# Side-chain edits at the interface of a minibinder and a Nostocales HTH protein

The starting design was a 68-residue minibinder that laid two helices against a largely helical surface of an HTH cro/C1-type domain-containing protein from Nostocales.

Target sequence: MSLLRNEPSDWQSDPETSYIPIYHKGSLVGFFKQEYVNEILYFLNEEEVLKKALKKACGDLLKKTGGDTSKVNYLVQKYIKVSERPKYGTRAIALLLQERQKELDLNNQEFAKFCDTFKISPTELNNIYAGEAIDDNLLAPISRVLGISKERVQEVRDGGEAQTGT

Starting design: GIDPIFEVLVEYRQVMRELLAQLLEAQQAGDPERAEETLQRMREAMPYYRARLDRALAEFAEELERLN

The two are predicted to dock like this:
């Protein structure tokens, strides 16, 4: 038996009274109307089916090839992390900076000071981690912190140059 | 190999994220027609990715049998 929703009559459409939070990995994705929840949950549950299929396939392969089957979760997470890496935008720059921090083996305070010596203030660094737009004045400093060209930094920030796409 | 199974997962996650973002936007705009269109795309995506998963699993099982 399918669940049939009565239309709200001419009652106020207060979205806040019918909204349900949806979380992914503990982070709030958004608040969705109750009437959408079944589709969203079905869609999210199907992702879990796909993850289980991948995990089983990795385990079967490791077993058949004599590999260490205790490494299944590591292998699955390695594939998943690659797919989650942003290619462009401020979040991509932030990820590069975090990877650089790890390469340099610096804690957060030391890395903020390191960036500051290249004229990226702690406030500007925090703004980048918050996802705020990166001003052109920061391209050269970021280039020097990362050890890559300014042109490469601009390419990563801008996502393949919007001029060619429009 | 495992790569086709992984590709189904990656593409499904990308589609899922895009459609949820579109649904949220339609909801915030108070646009029920756009929300229903987005929900219909979600419904249509499911059988497509499930069929791809089934094919990838069948091919993987055949490859594993050849390792014997």
């Amino acid at each position: 038996m399918s669940l049939l929703r009565n239309e709200p009559s001419d009652w106020q459409s207060d979205p806040e009274t019918s909204y349900i939070p949806i979380y992914h990995k503990g982070s709030l994705v958004g608040f969705f109307k109750q009437e959408y929840v079944n589709e969203i949950l079905y869609f999210l549950n199907e992702e879990e089916v796909l993850k289980k299929a991948l995990k089983k396939a990795c385990g079967d392969l490791l077993k058949k090839t004599g590999g260490d089957t205790s490494k299944v979760n590591y292998l699955v997470q390695k594939y998943i992390k690659v797919s989650e890496r942003p290619k462009y935008g401020t979040r991509a720059i932030a990820l590069l900076l975090q990877e650089r921090q790890k390469e340099l083996d610096l804690n957060n305070q030391e890395f903020a000071k390191f960036c500051d010596t290249f004229k990226i203030s702690p406030t500007e660094l925090n703004n980048i981690y918050a996802g705020e737009a990166i001003d052109d004045n920061l391209l050269a400093p970021i280039s020097r912190v990362l050890g890559i060209s300014k042109e490469r930094v601009q390419e990563v920030r801008d996502g393949g140059e919007a001029q060619t796409g429009t | 190999g495992i790569d086709p199974i992984f590709e189904v997962l990656v593409e499904y996650r990308q589609v899922m994220r895009e459609l949820l973002a579109q649904l949220l936007e339609a909801q915030q705009a108070g646009d029920p027609e756009r929300a229903e269109e987005t929900l219909q795309r979600m419904r249509e995506a499911m059988p497509y990715y499930r069929a791809r998963l089934d094919r990838a699993l069948a091919e993987f099982a055949e490859e594993l049998e050849r390792l014997n």

The binder's first helix ran from I2, against target A57, C58 and L61, past target L50 and F43, to Q27, which hydrogen-bonded to a target strand. The second returned alongside it, forming salt bridges with target E39 and E46. All structures and binding effects described here were model predictions, and experiments might show otherwise. Each candidate was compared with the reference, the best design up to that point.

## Along the first helix and its neighbours

The first candidate carried D3E, at an aspartate that only grazed target Y79. There was reason to expect stronger binding, and it became the reference. The glutamate still only grazed Y79, while binder F6 gained target C58 and V76. The local contacts did not explain the improvement.

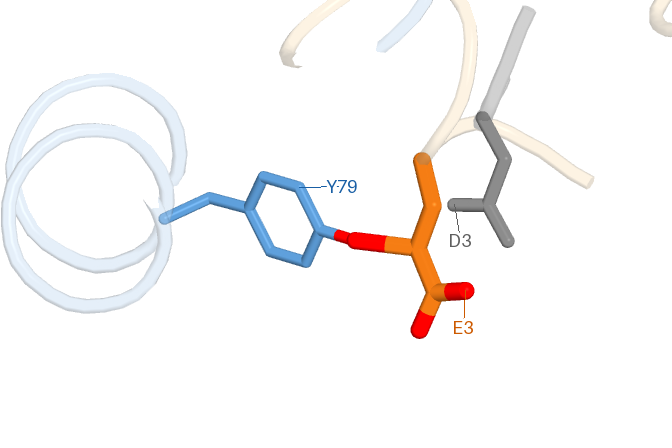
D3E beside target Y79, with the old side chain in gray, the new in orange and target residues in blue. Throughout, dashed lines are the polar contacts of just the one model drawn; the text follows the consensus of the predictions, so the two can differ.

Y12L and L23I came next. Binder Y12 had hydrogen-bonded to the backbone of target F43 and touched F43, E46, E47 and L50; L23 had rested on target F32, Y36 and I40. Predicted affinity went down. Isoleucine kept the same partners, whereas L12 lost the hydrogen bond and the F43 and E46 contacts, making the missing tyrosine the likelier cause.

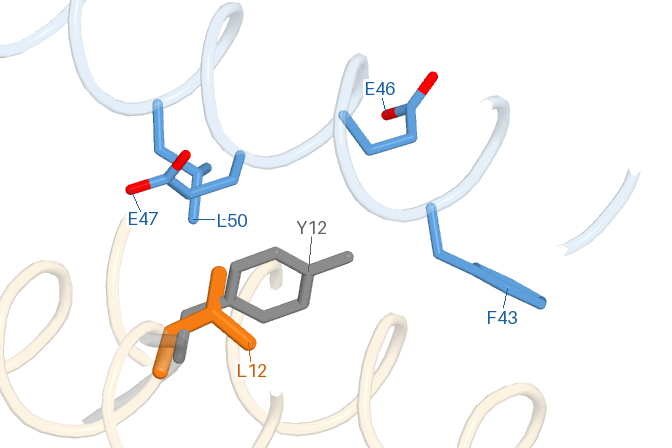
Y12L among target F43, E46, E47 and L50.

E3V and L57F replaced residues that had brushed target Y79 and target A53 and A57, respectively. Together they were predicted to disfavor binding. Both new side chains made fuller contact with those partners, so added hydrophobic contact was evidently not enough, and the cause of the decline remained unclear.

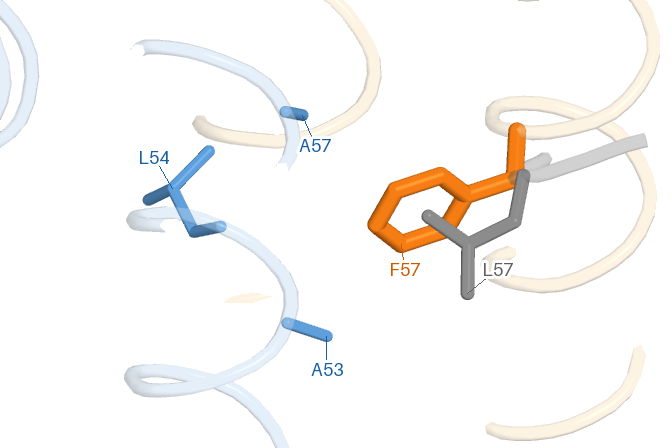
L57F beside target A53, L54 and A57.

E3M, L19Q and L39F altered the glutamate near target Y79, a leucine on target F43 and a leucine on target Y36 and E39. Binding was expected to be neither stronger nor weaker, and the reference stood. M3 and Q19 had no steady partners, while F39 kept the leucine's. A new salt bridge from binder R17 to target E47 may have helped offset the losses.

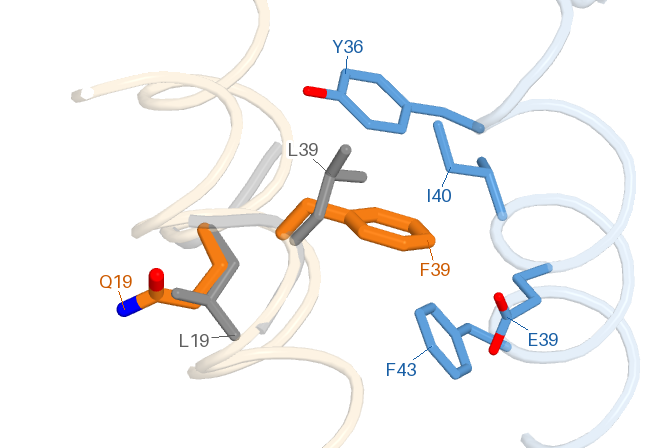
L39F and L19Q near target Y36, E39, I40 and F43, with the old binder laid onto the new pose.

R13D, M42D and L67D introduced acidic side chains. R13 had formed salt bridges with target E47 and E84, M42 had touched target I40 and F43, and L67 had touched target K64. Predicted affinity stayed level, and none was kept. D42 retained F43, and D67 only skimmed K64. D13 paired with target K25 but lay near E47 and E84, probably exchanging one mixture of attraction and repulsion for another.

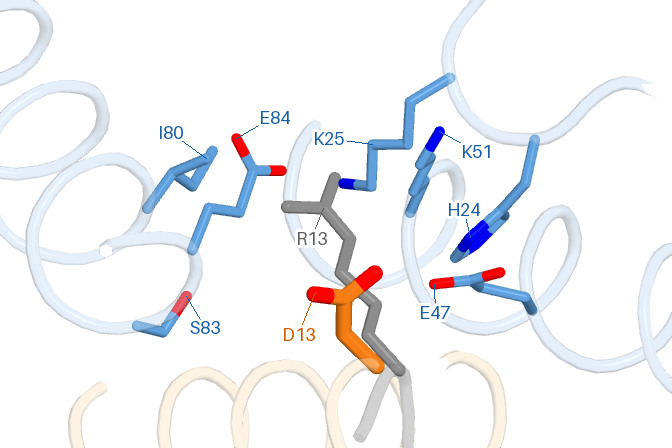
R13D with target residues including K25, E47, K51 and E84.

F6H, L23R and L39A changed three hydrophobic positions. F6 had nestled among target L54, C58, V76, Y79 and I80, L23 against target F32, Y36 and I40, and L39 against target Y36 and E39. The combination was predicted to disfavor binding strongly, and the binder could not be placed reliably. Polar groups in nonpolar sites and a shortened side chain were all plausible causes.

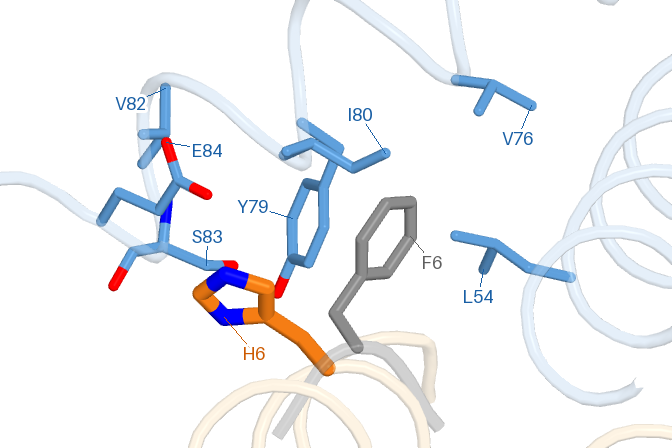
F6H, laid onto the earlier design's pose, with target residues including L54, V76, Y79 and I80.

## The second helix

M46K and L53F replaced a methionine on target Y42, F43 and E46 and a leucine on target L50 and A53. There was reason to expect tighter binding, and both joined D3E in the reference. K46 formed a hydrogen bond with target Y42 and a salt bridge with target E46, while F53 additionally reached target L54. Charge pairing, broader packing or both could have contributed.

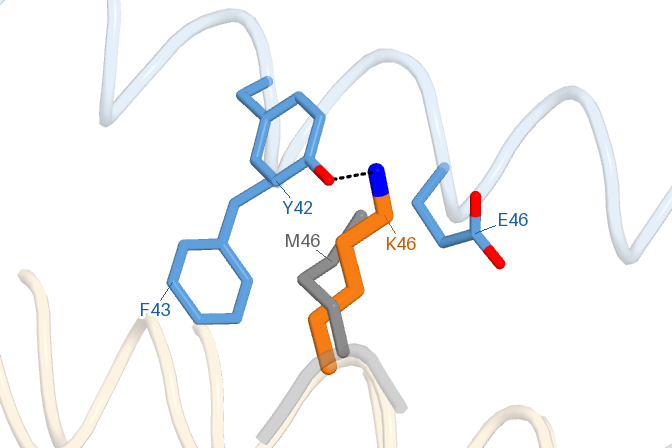
M46K beside target Y42, F43 and E46.

A35P changed an alanine at the edge of target Y36, and F53S removed the new ring from target L50, A53 and L54. Computed affinity was about the same, leaving the reference in place. Serine made little contact, while proline settled against Y36. Either the ring mattered little or the proline compensated for it.

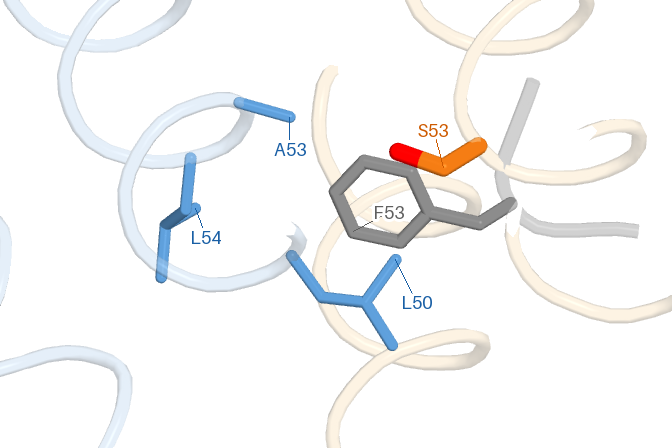
F53S beside target L50, A53 and L54.

## The charged patch and the target's strands

E3W and R13H replaced the glutamate, now resting on target Y79, and the arginine bridging target E47 and E84. The pair was predicted to disfavor binding. Tryptophan found no lasting contact, and histidine, usually uncharged, offered only a hydrogen bond to E47. Unlike the earlier aspartate, it gained no replacement salt bridge, which may have contributed.

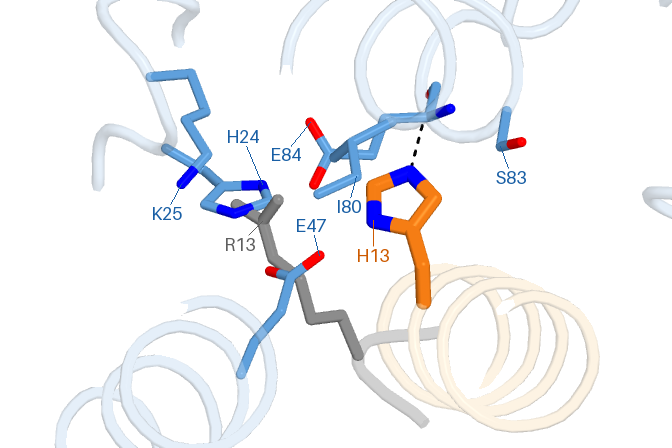
R13H with target residues including H24, K25, E47 and E84.

Y12V, Q27L and F60Y were combined. Y12 had bonded to the target backbone at F43 and Q27 at F31 and K33, while F60 had lain on target A57 and L61. Binding was expected to be far weaker, and no dependable pose emerged. Valine and leucine side chains cannot form hydrogen bonds, suggesting lost anchoring, although F60Y could not be excluded.

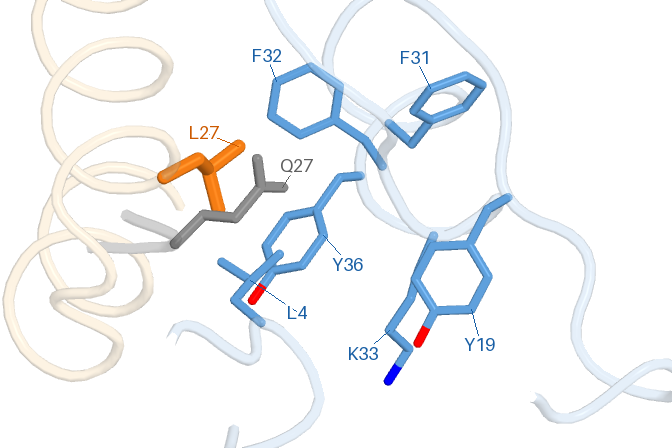
Q27L with target residues including Y19, F31, F32 and K33.

R13F, L20M and L23I changed the bridging arginine and two leucines on target F32 and I40, of which L20 also touched target V29 and L23 target Y36. Predicted affinity fell sharply. F13 touched target H24 and formed no salt bridges, I23 lost I40, and M20 additionally reached target I22 and L44. A nonpolar ring may have suited the charged patch poorly, though L23I had also appeared in an earlier weaker candidate.

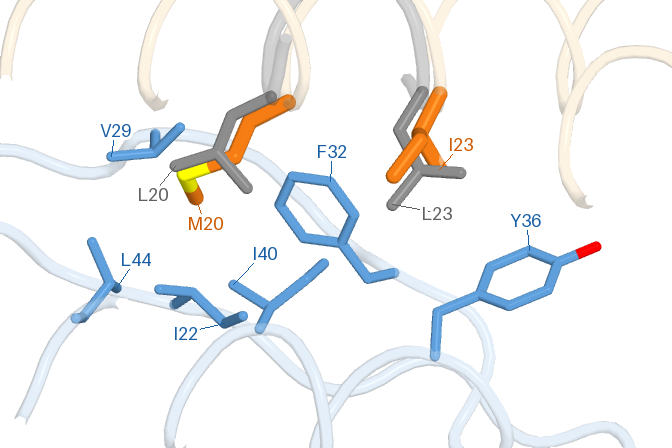
L20M and L23I among target I22, V29, F32, Y36, I40 and L44.

L24I alone changed a leucine lying against target F32. Its modelled influence on binding was neutral, and it was not retained. Isoleucine kept the F32 contact, suggesting that this site tolerated either branching pattern.

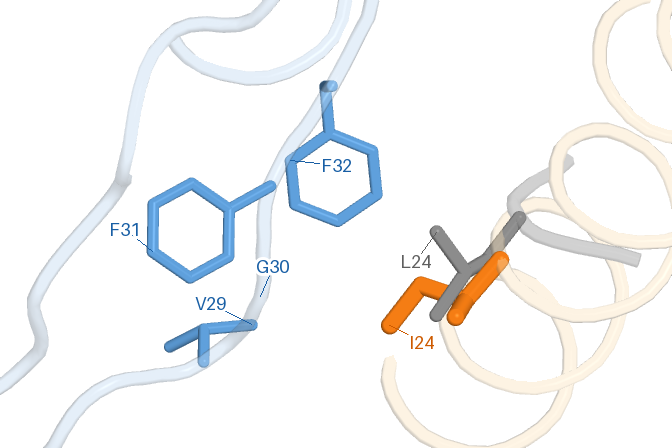
L24I beside target V29, G30, F31 and F32.

## The target's helical face

I2R and M42V replaced an isoleucine against target A57, C58, L61 and Y79 and a methionine against target E39, I40 and F43. There was reason to expect much weaker binding. R2 had no stable partner, and V42 kept only F43. Because a candidate carrying M42D had tolerated similarly reduced contact, suspicion fell mainly on placing a charge at the hydrophobic position 2.

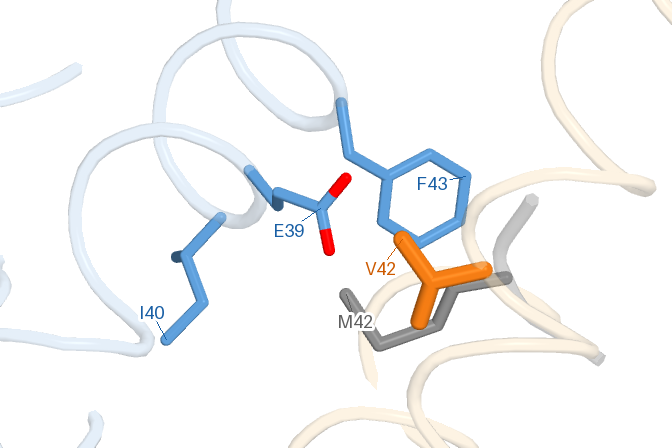
M42V beside target E39, I40 and F43.

I5A, R13K and A61Y changed an isoleucine on target L54, the arginine between target E47 and E84, and an alanine without steady contact. Predicted affinity rose, and all three entered the reference. A5 scarcely reached L54, and K13 kept the E84 salt bridge while touching E47. Y61 lay against target A57 and D60 and hydrogen-bonded to D60, a plausible source of the gain, although no edit was tested alone.

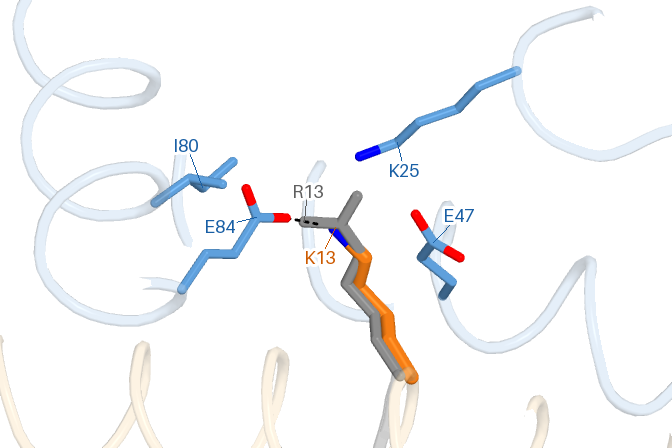
R13K among target K25, E47, I80 and E84.

F6M, L20A and L39V reduced the ring in the pocket around target V76, the leucine on target V29, F32, I40 and L44, and the leucine on target Y36. They were predicted to disfavor binding heavily. M6 kept only target L54 and Y79, and A20 hardly reached F32, whereas V39 touched target Y36 and E39. Underfilling two hydrophobic sites was the likely cost.

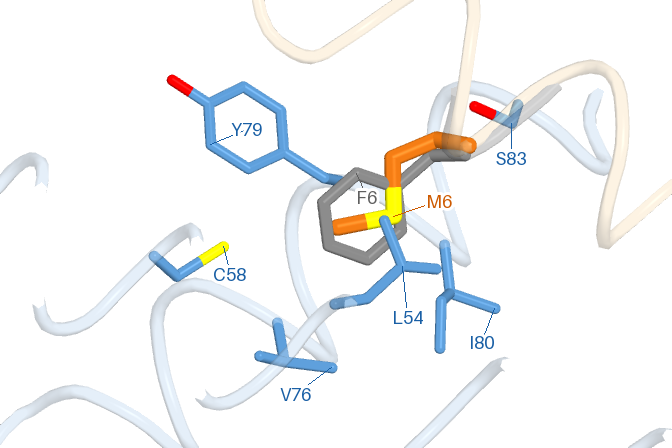
F6M among target L54, C58, V76, Y79, I80 and S83.

K46V removed the lysine that hydrogen-bonded to target Y42 and paired with target E46. Binding was expected to be about unchanged, so lysine stayed. Valine lost both polar interactions but still touched target Y42, F43 and E46, suggesting that the charge was dispensable here.

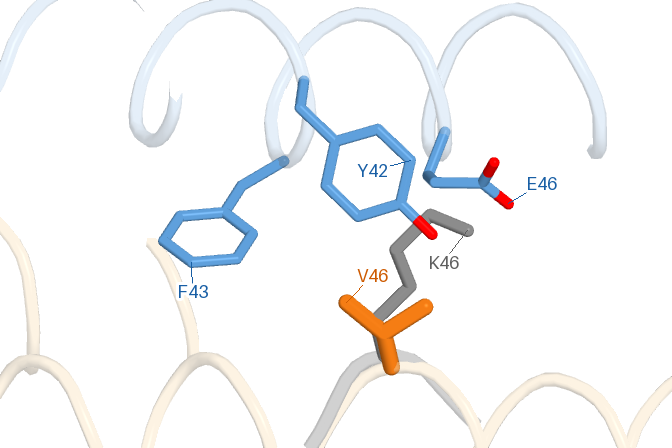
K46V beside target Y42, F43 and E46.

## The interface as a whole

The best design carried D3E, I5A, R13K, M46K, L53F and A61Y. It was predicted to bind far better than the start, with a confidently modelled interface.

Final design: GIEPAFEVLVEYKQVMRELLAQLLEAQQAGDPERAEETLQRMREAKPYYRARFDRALAEFYEELERLN

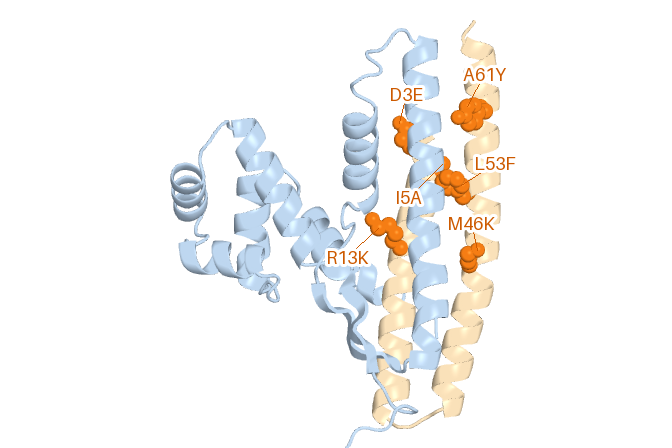
The final complex, with the target in pale blue, the binder in pale orange and side chains differing from the start as orange spheres.

The predictions favored substantial hydrophobic side chains at both ends of the binder's first helix: I2 and F6 near target C58 and Y79, and L20 and L23 against target F32 and I40. They also favored keeping Y12 and Q27, which hydrogen-bonded to the target backbone. Position 13 fared best with a charged residue, and position 3 with glutamate. On the second helix, the preferred design had Y61 reaching target D60, together with K46 and F53, although those two appeared replaceable.

Since most edits came in groups, these assignments were largely inferences. On that evidence, the changes to avoid were putting polar or charged groups at the first helix's hydrophobic anchors, shrinking positions 6 and 20, placing a ring at position 13, and giving up the hydrogen bonds to the target backbone.